Researcher: The surface this antibody Fv covers is a patch of helix and loop, edged by strand, on a DUF4258 domain-containing protein from Thermofilum adornatum.

The target sequence is: MIKKKLVFTKHAREAIVKRELDAESILNAILAPDELFWDRRSGCMVAIKKDDLALIVVYEVTNEKFRVVTAFKSSKLVKLIRSKLSKGFWVKIQ

The starting design is: VH: EVQLVESGGGLVQPGGSLRLSCAASGYAFDILSLHWVRQAPGKGLEWVGYNSPALEYINYNEKFKGRFTISSDKSKNTAYLQMNSLRAEDTAVYYCSRAYSGNALGYWGQGTLVTVSS VL: DIQMTQSPSSLSASVGDRVTITCRASQAINNRLAWYQQKPGKAPKLLIYSASKLHTGVPSRFSGSGSGTDFTLTISSLQPEDFATYYCQEFSKNRLTFGQGTKVEIK

Predicted starting complex, target first:
Amino acid sequence: MIKKKLVFTKHAREAIVKRELDAESILNAILAPDELFWDRRSGCMVAIKKDDLALIVVYEVTNEKFRVVTAFKSSKLVKLIRSKLSKGFWVKIQ
Amino acid sequence: EVQLVESGGGLVQPGGSLRLSCAASGYAFDILSLHWVRQAPGKGLEWVGYNSPALEYINYNEKFKGRFTISSDKSKNTAYLQMNSLRAEDTAVYYCSRAYSGNALGYWGQGTLVTVSS
Amino acid sequence: DIQMTQSPSSLSASVGDRVTITCRASQAINNRLAWYQQKPGKAPKLLIYSASKLHTGVPSRFSGSGSGTDFTLTISSLQPEDFATYYCQEFSKNRLTFGQGTKVEIK
Repeated sequence: MIKKKLVFTKHAREAIVKRELDAESILNAILAPDELFWDRRSGCMVAIKKDDLALIVVYEVTNEKFRVVTAFKSSKLVKLIRSKLSKGFWVKIQ
Repeated sequence: EVQLVESGGGLVQPGGSLRLSCAASGYAFDILSLHWVRQAPGKGLEWVGYNSPALEYINYNEKFKGRFTISSDKSKNTAYLQMNSLRAEDTAVYYCSRAYSGNALGYWGQGTLVTVSS
Repeated sequence: DIQMTQSPSSLSASVGDRVTITCRASQAINNRLAWYQQKPGKAPKLLIYSASKLHTGVPSRFSGSGSGTDFTLTISSLQPEDFATYYCQEFSKNRLTFGQGTKVEIK
């Protein structure tokens, strides 16, 4: 049971369709991430679900909703995480 | 538990119209995608189209564009397939199915039969 | 548009046999490939998603493999309840395509 609503910005909806991603995988990444970070610069959460390509979901959290800002896949997950951590941009949550 | 129940099938003359309904329960209808798939007697599966409510996006098999329209009513947790200008070759069992990860179709209704005949 | 071609169109097999069914895409697709089983008068049932992941409740004798354009469904030891028609399915470019089906019959 989802206690918070899942919503998408207009930009997120357009990007997700263009990138051939699906809302089902995005919801799963938010609810059961393999890794979770907080982005100090934007205040967004960053959920990562590992598969053939990593699915990265950037979203905002309030008491009432998850608001997806963008989502994308990456073949260079380790390099991406290392870069963001070394710059102090991301803080590991789990 | 996910339940999908199609209805609205029946006998219709060529050139006629019919609206199918898919009553959905047990999942987040306003988020998860729902597909329409048909199967003519003795034939394989043919995708009609889908609606992703969360992404505000609908797409169709080009074969049906202009004749079939997918819509939904979130207050009733019901998806619709409006079929116009029906032809004999549209005779089929029509299924609705809820998308699973990667738009695999994990949950299916029992189907509703549409027969287009004089 | 992506075309999905299954081989063979039909096959005859005995209980206990290892059965393989192949599906070929007309252009490379990622792991967005699914396999379905359908018995007469019933809705299809999802077996495999993401090319190789077993759907909940599906017996472990079913497995999927492949990438790019060539994908395989394997039944390691055919059971009486496995005589059915099998379909592959891809999703790309926000469109969904089924293969034409493979009928598995008792020898």

Modeller: Every structure and binding outcome here is predicted by computer, not measured. Numbering is sequential along each chain.

Researcher: What does heavy-chain glutamate 56 to glycine do in CDR-H2?

Modeller: The design is predicted to bind more weakly. Glu56 lies against target Arg13 and forms a salt bridge with it. Glycine can supply no such charge, and the edited complex cannot be placed reliably. The start remains our template, meaning the best design so far.

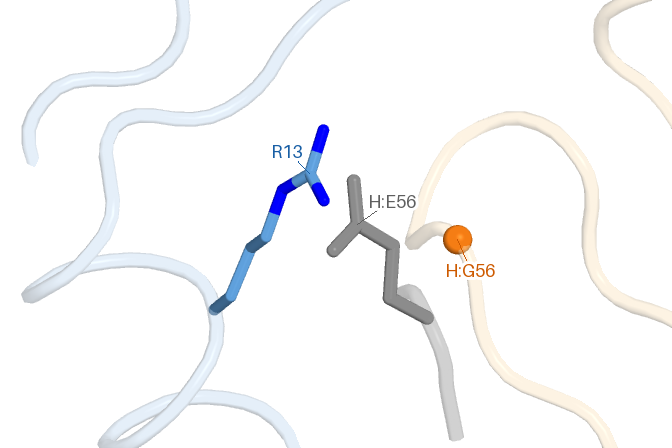
Heavy-chain glutamate 56 (gray) to glycine (orange), with target Arg13 (blue). Each close-up shows one of several predicted models, with close polar atoms joined by dashes; the text counts only contacts that most of the models share.

Researcher: And heavy-chain asparagine 103 to arginine, in CDR-H3?

Modeller: This is predicted to bind more tightly and becomes the template. Asparagine grazes target Asp22, whereas arginine rests against it. A long, positive side chain probably suits this acidic loop. The gain comes although heavy-chain Ser101 and Gly102 lose hydrogen bonds to target Ser25 and Asp22, and light-chain Lys93 loses packing against target Glu20.

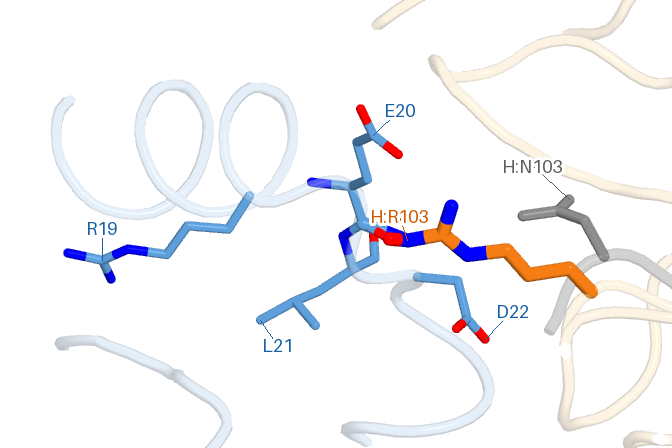
Heavy-chain asparagine 103 to arginine, with target Arg19 through Asp22.

Researcher: What about heavy-chain aspartate 30 to glutamate, in CDR-H1?

Modeller: Predicted binding hardly changes, so aspartate stays. Its salt bridge to target Lys5 disappears with the longer side chain, while light-chain Lys93 regains its packing on target Glu20, perhaps compensating.

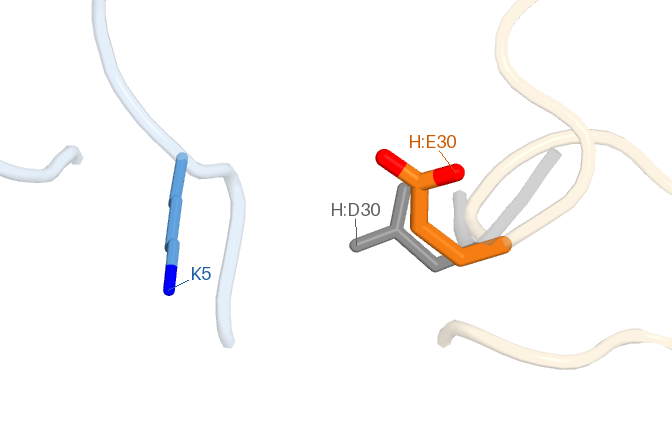
Heavy-chain aspartate 30 to glutamate, with target Lys5.

Researcher: How does light-chain asparagine 31 to alanine fare in CDR-L1?

Modeller: It is predicted to bind about as tightly and is not kept. Asparagine only brushes target Asp51 and Asp52, and alanine still brushes Asp52, so little seems lost.

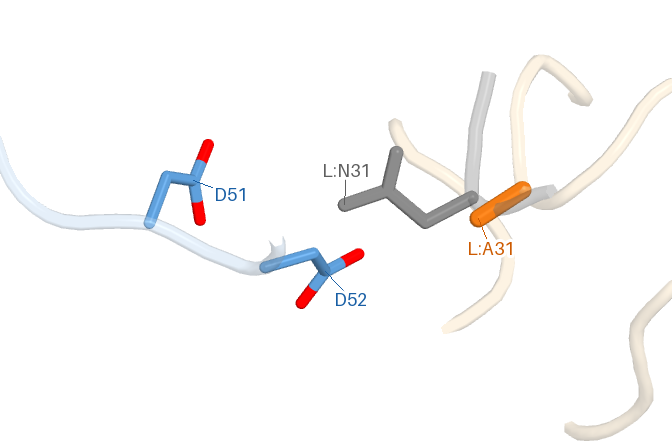
Light-chain asparagine 31 to alanine, with target Asp51 and Asp52.

Researcher: And light-chain serine 92 to isoleucine, in CDR-L3?

Modeller: This round leaves predicted binding much the same, and serine stays. Both residues merely skim target Glu20, so the added bulk finds no new partner.

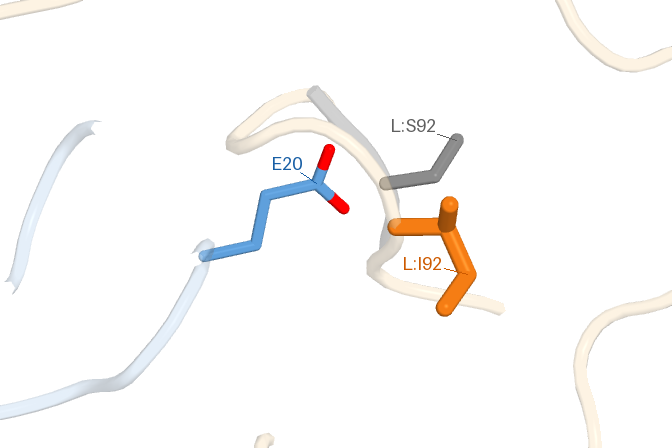
Light-chain serine 92 to isoleucine, with target Glu20.

Researcher: What happens with light-chain asparagine 31 to arginine?

Modeller: Expected binding is similar, so the template stands. Arginine turns a glancing contact with target Asp52 into packing, and light-chain Lys93 settles against target Glu20, without evident benefit.

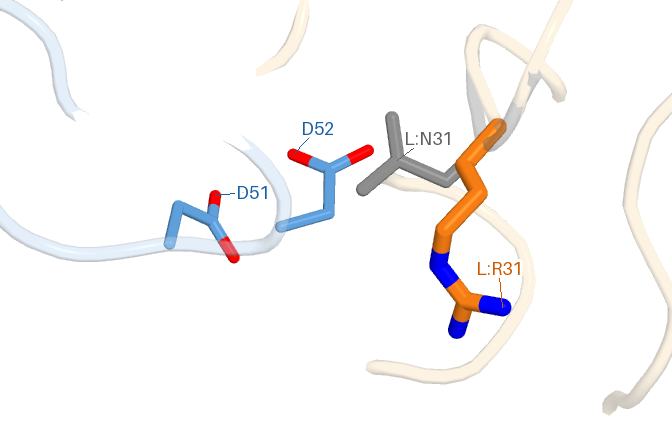
Light-chain asparagine 31 to arginine, with target Asp51 and Asp52.

Researcher: And heavy-chain arginine 103 to histidine?

Modeller: With histidine, the Fv is predicted to bind more weakly, so arginine stays. Both lie against target Asp22, but histidine is shorter and mostly neutral, which suggests that charge or reach matters.

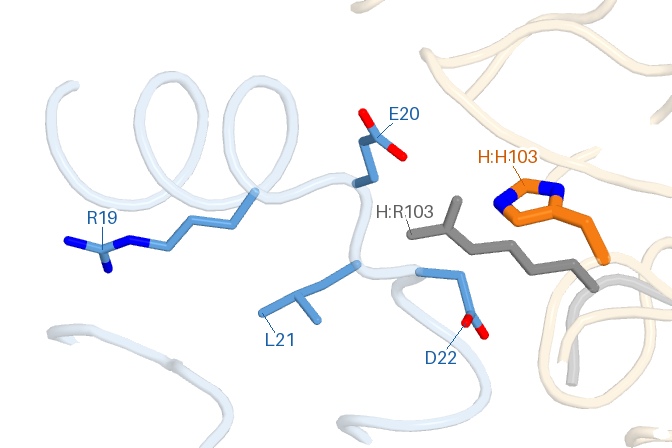
Heavy-chain arginine 103 to histidine, with target Arg19 through Asp22.

Researcher: What of heavy-chain serine 101 to alanine, in CDR-H3?

Modeller: Modelled binding holds level, and the edit is dropped. Serine lightly touches target Glu24 and Ser25, while alanine reaches only Glu24, and light-chain Lys93 again packs against target Glu20. The hydroxyl appears dispensable in this template.

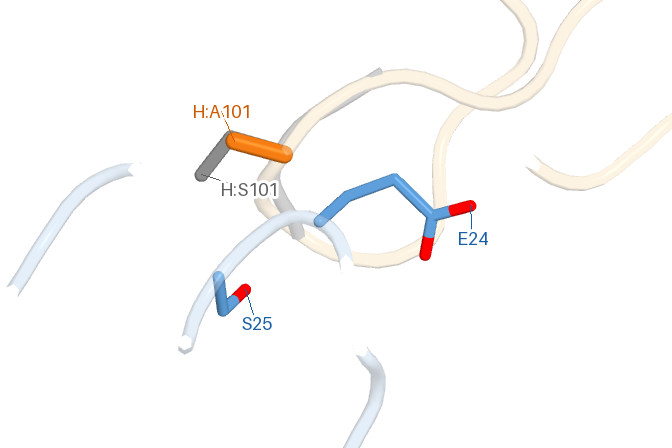
Heavy-chain serine 101 to alanine, with target Glu24 and Ser25.

Researcher: Next door, what does heavy-chain tyrosine 100 to isoleucine do?

Modeller: It gives a new template, predicted to bind more tightly. Tyrosine grazes target Glu24, and isoleucine grazes both Glu24 and Asp22. Such faint contacts do not explain the gain.

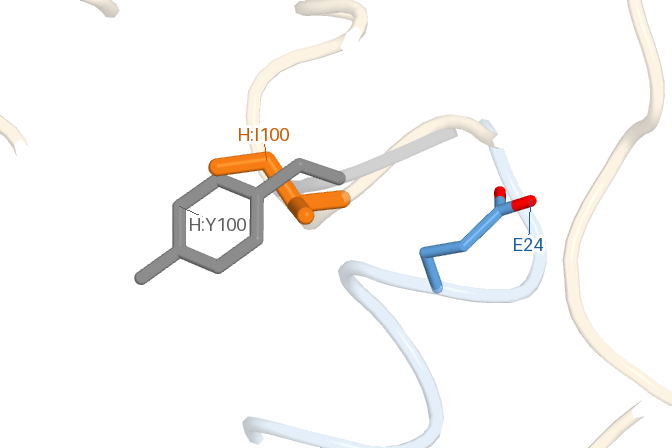
Heavy-chain tyrosine 100 to isoleucine, with target Glu24.

Researcher: And heavy-chain leucine 55 to histidine, in CDR-H2?

Modeller: That variant is predicted to bind more weakly, so leucine stays. Leucine nestles among target Phe8, Arg13, Ile16, Val17 and Ala23, and histidine loses the last two. A polar ring probably fits this largely hydrophobic patch poorly, even though light-chain Asn31 gains a hydrogen bond to target Asp52 elsewhere.

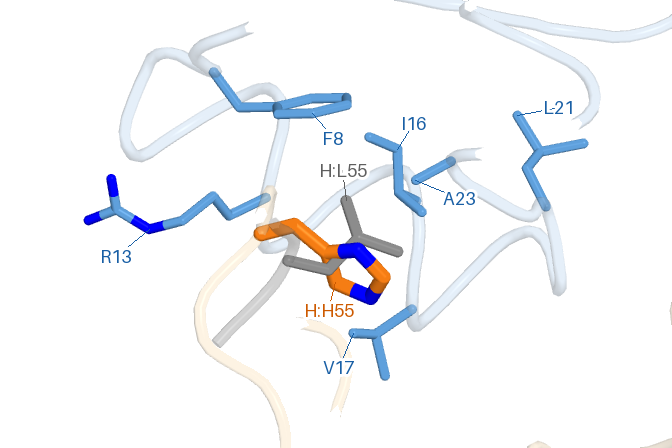
Heavy-chain leucine 55 to histidine, with target Phe8, Arg13, Ile16, Val17, Leu21 and Ala23.

Researcher: How about light-chain asparagine 31 to leucine?

Modeller: Little changes in predicted binding, and asparagine stays. In this template it hydrogen-bonds to target Asp51 and lies against Asp52. Leucine keeps only the latter contact, so the bond seems to contribute little.

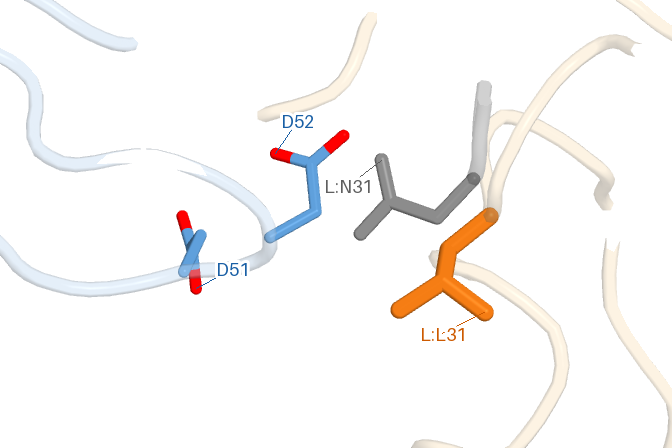
Light-chain asparagine 31 to leucine, with target Asp51 and Asp52.

Researcher: What follows from heavy-chain serine 52 to leucine, in CDR-H2?

Modeller: The Fv is predicted to bind far more weakly, and the edit is discarded. Serine just reaches target Ala23, while leucine makes no lasting contact. Heavy-chain Ser33 also loses a hydrogen bond to target Glu24, and heavy-chain Leu55 comes away from target Val17 and Ala23. The extra bulk probably displaces these neighbors.

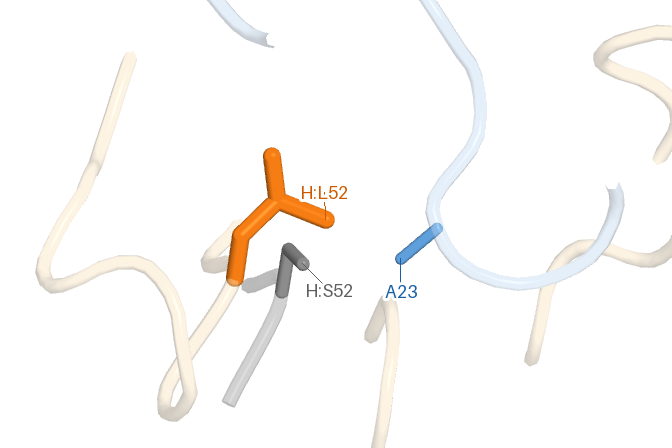
Heavy-chain serine 52 to leucine, with target Ala23.

Researcher: And heavy-chain alanine 99 to glycine, in CDR-H3?

Modeller: Predicted to bind more tightly, this becomes the template. Either residue only skims target Glu24, and heavy-chain Leu55 loses packing against target Ala23, so the contacts offer no explanation. Glycine may let the loop settle differently.

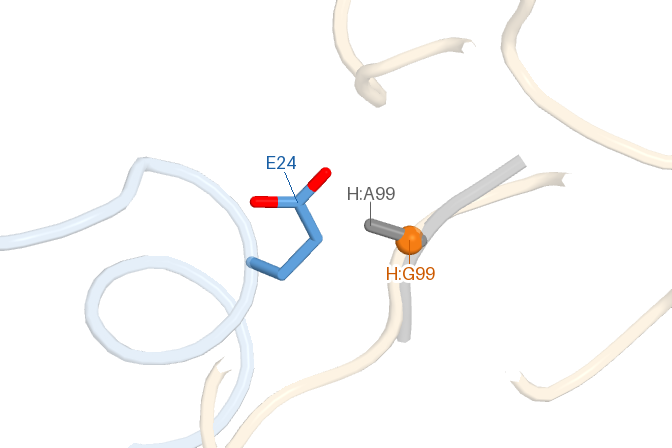
Heavy-chain alanine 99 to glycine, with target Glu24.

Researcher: With that glycine present, what does heavy-chain isoleucine 100 to tyrosine do?

Modeller: The reversal is predicted to bind more weakly, so isoleucine stays. Both residues brush target Asp22 and Glu24, but heavy-chain Arg103 trades its salt bridge with target Asp22 for packing against Glu20. Position 100 may therefore act by positioning that arginine.

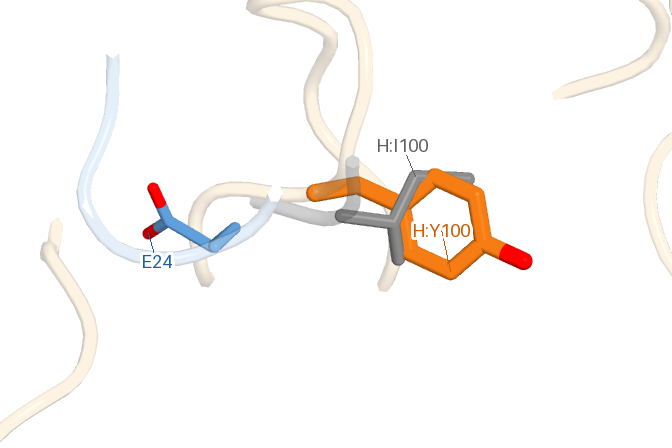
Heavy-chain isoleucine 100 to tyrosine, with target Glu24.

Researcher: What about light-chain arginine 32 to lysine, in CDR-L1?

Modeller: Computed binding is about equal, and arginine stays. It holds target Glu20 through packing, a salt bridge and a hydrogen bond to the backbone, but sits near the similarly charged target Lys73. Lysine makes no stable contact, so lost attraction and relieved repulsion may cancel.

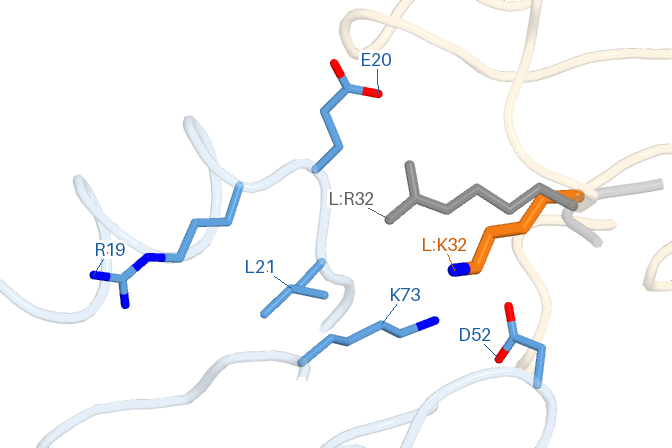
Light-chain arginine 32 to lysine, with target Arg19, Glu20, Leu21, Asp52 and Lys73.

Researcher: And heavy-chain tyrosine 57 to phenylalanine, in CDR-H2?

Modeller: The two are predicted to bind much alike, so tyrosine stays. Either ring rests on target Val17, suggesting that the hydroxyl adds little.

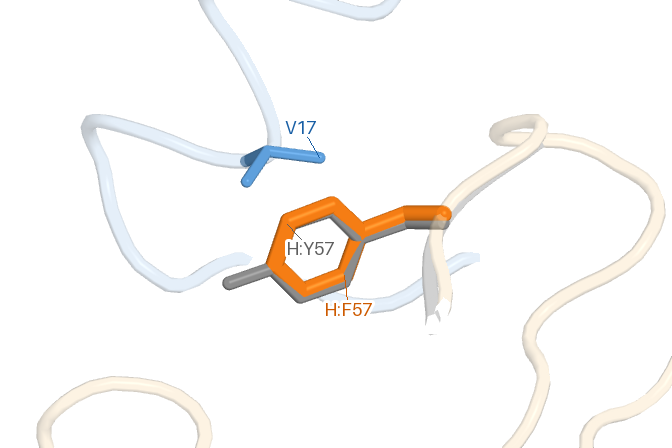
Heavy-chain tyrosine 57 to phenylalanine, with target Val17.

Researcher: Which design comes out best?

Modeller: The one with three heavy-chain edits: alanine 99 to glycine, tyrosine 100 to isoleucine and asparagine 103 to arginine. It is predicted to bind far more tightly than the start, with a confidently modelled interface.

Its sequence is: VH: EVQLVESGGGLVQPGGSLRLSCAASGYAFDILSLHWVRQAPGKGLEWVGYNSPALEYINYNEKFKGRFTISSDKSKNTAYLQMNSLRAEDTAVYYCSRGISGRALGYWGQGTLVTVSS VL: DIQMTQSPSSLSASVGDRVTITCRASQAINNRLAWYQQKPGKAPKLLIYSASKLHTGVPSRFSGSGSGTDFTLTISSLQPEDFATYYCQEFSKNRLTFGQGTKVEIK

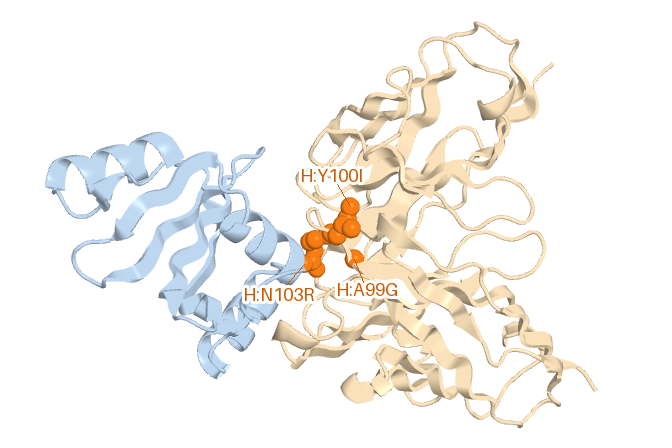
The final complex, with the target pale blue, the binder pale orange and side chains that differ from the start as orange spheres.

Researcher: So what does this target want from a binder?

Modeller: The predictions favor a hydrophobic center flanked by complementary charges. On the heavy chain, that means Leu55 against the patch around target Phe8 and Ile16, an aromatic residue at 57 on target Val17, acidic Glu56 beside target Arg13, and long, basic Arg103 at target Asp22. Heavy-chain Ser33 hydrogen-bonds to target Glu24, though no round tests it directly.

They also favor heavy-chain Gly99 and Ile100, possibly for loop shape, while light-chain positions 31, 32 and 92 tolerate the edits tried. The heavy-chain changes to avoid are histidine at 55 or 103, glycine at 56, tyrosine at 100 and, above all, a bulky residue such as leucine in place of the small Ser52.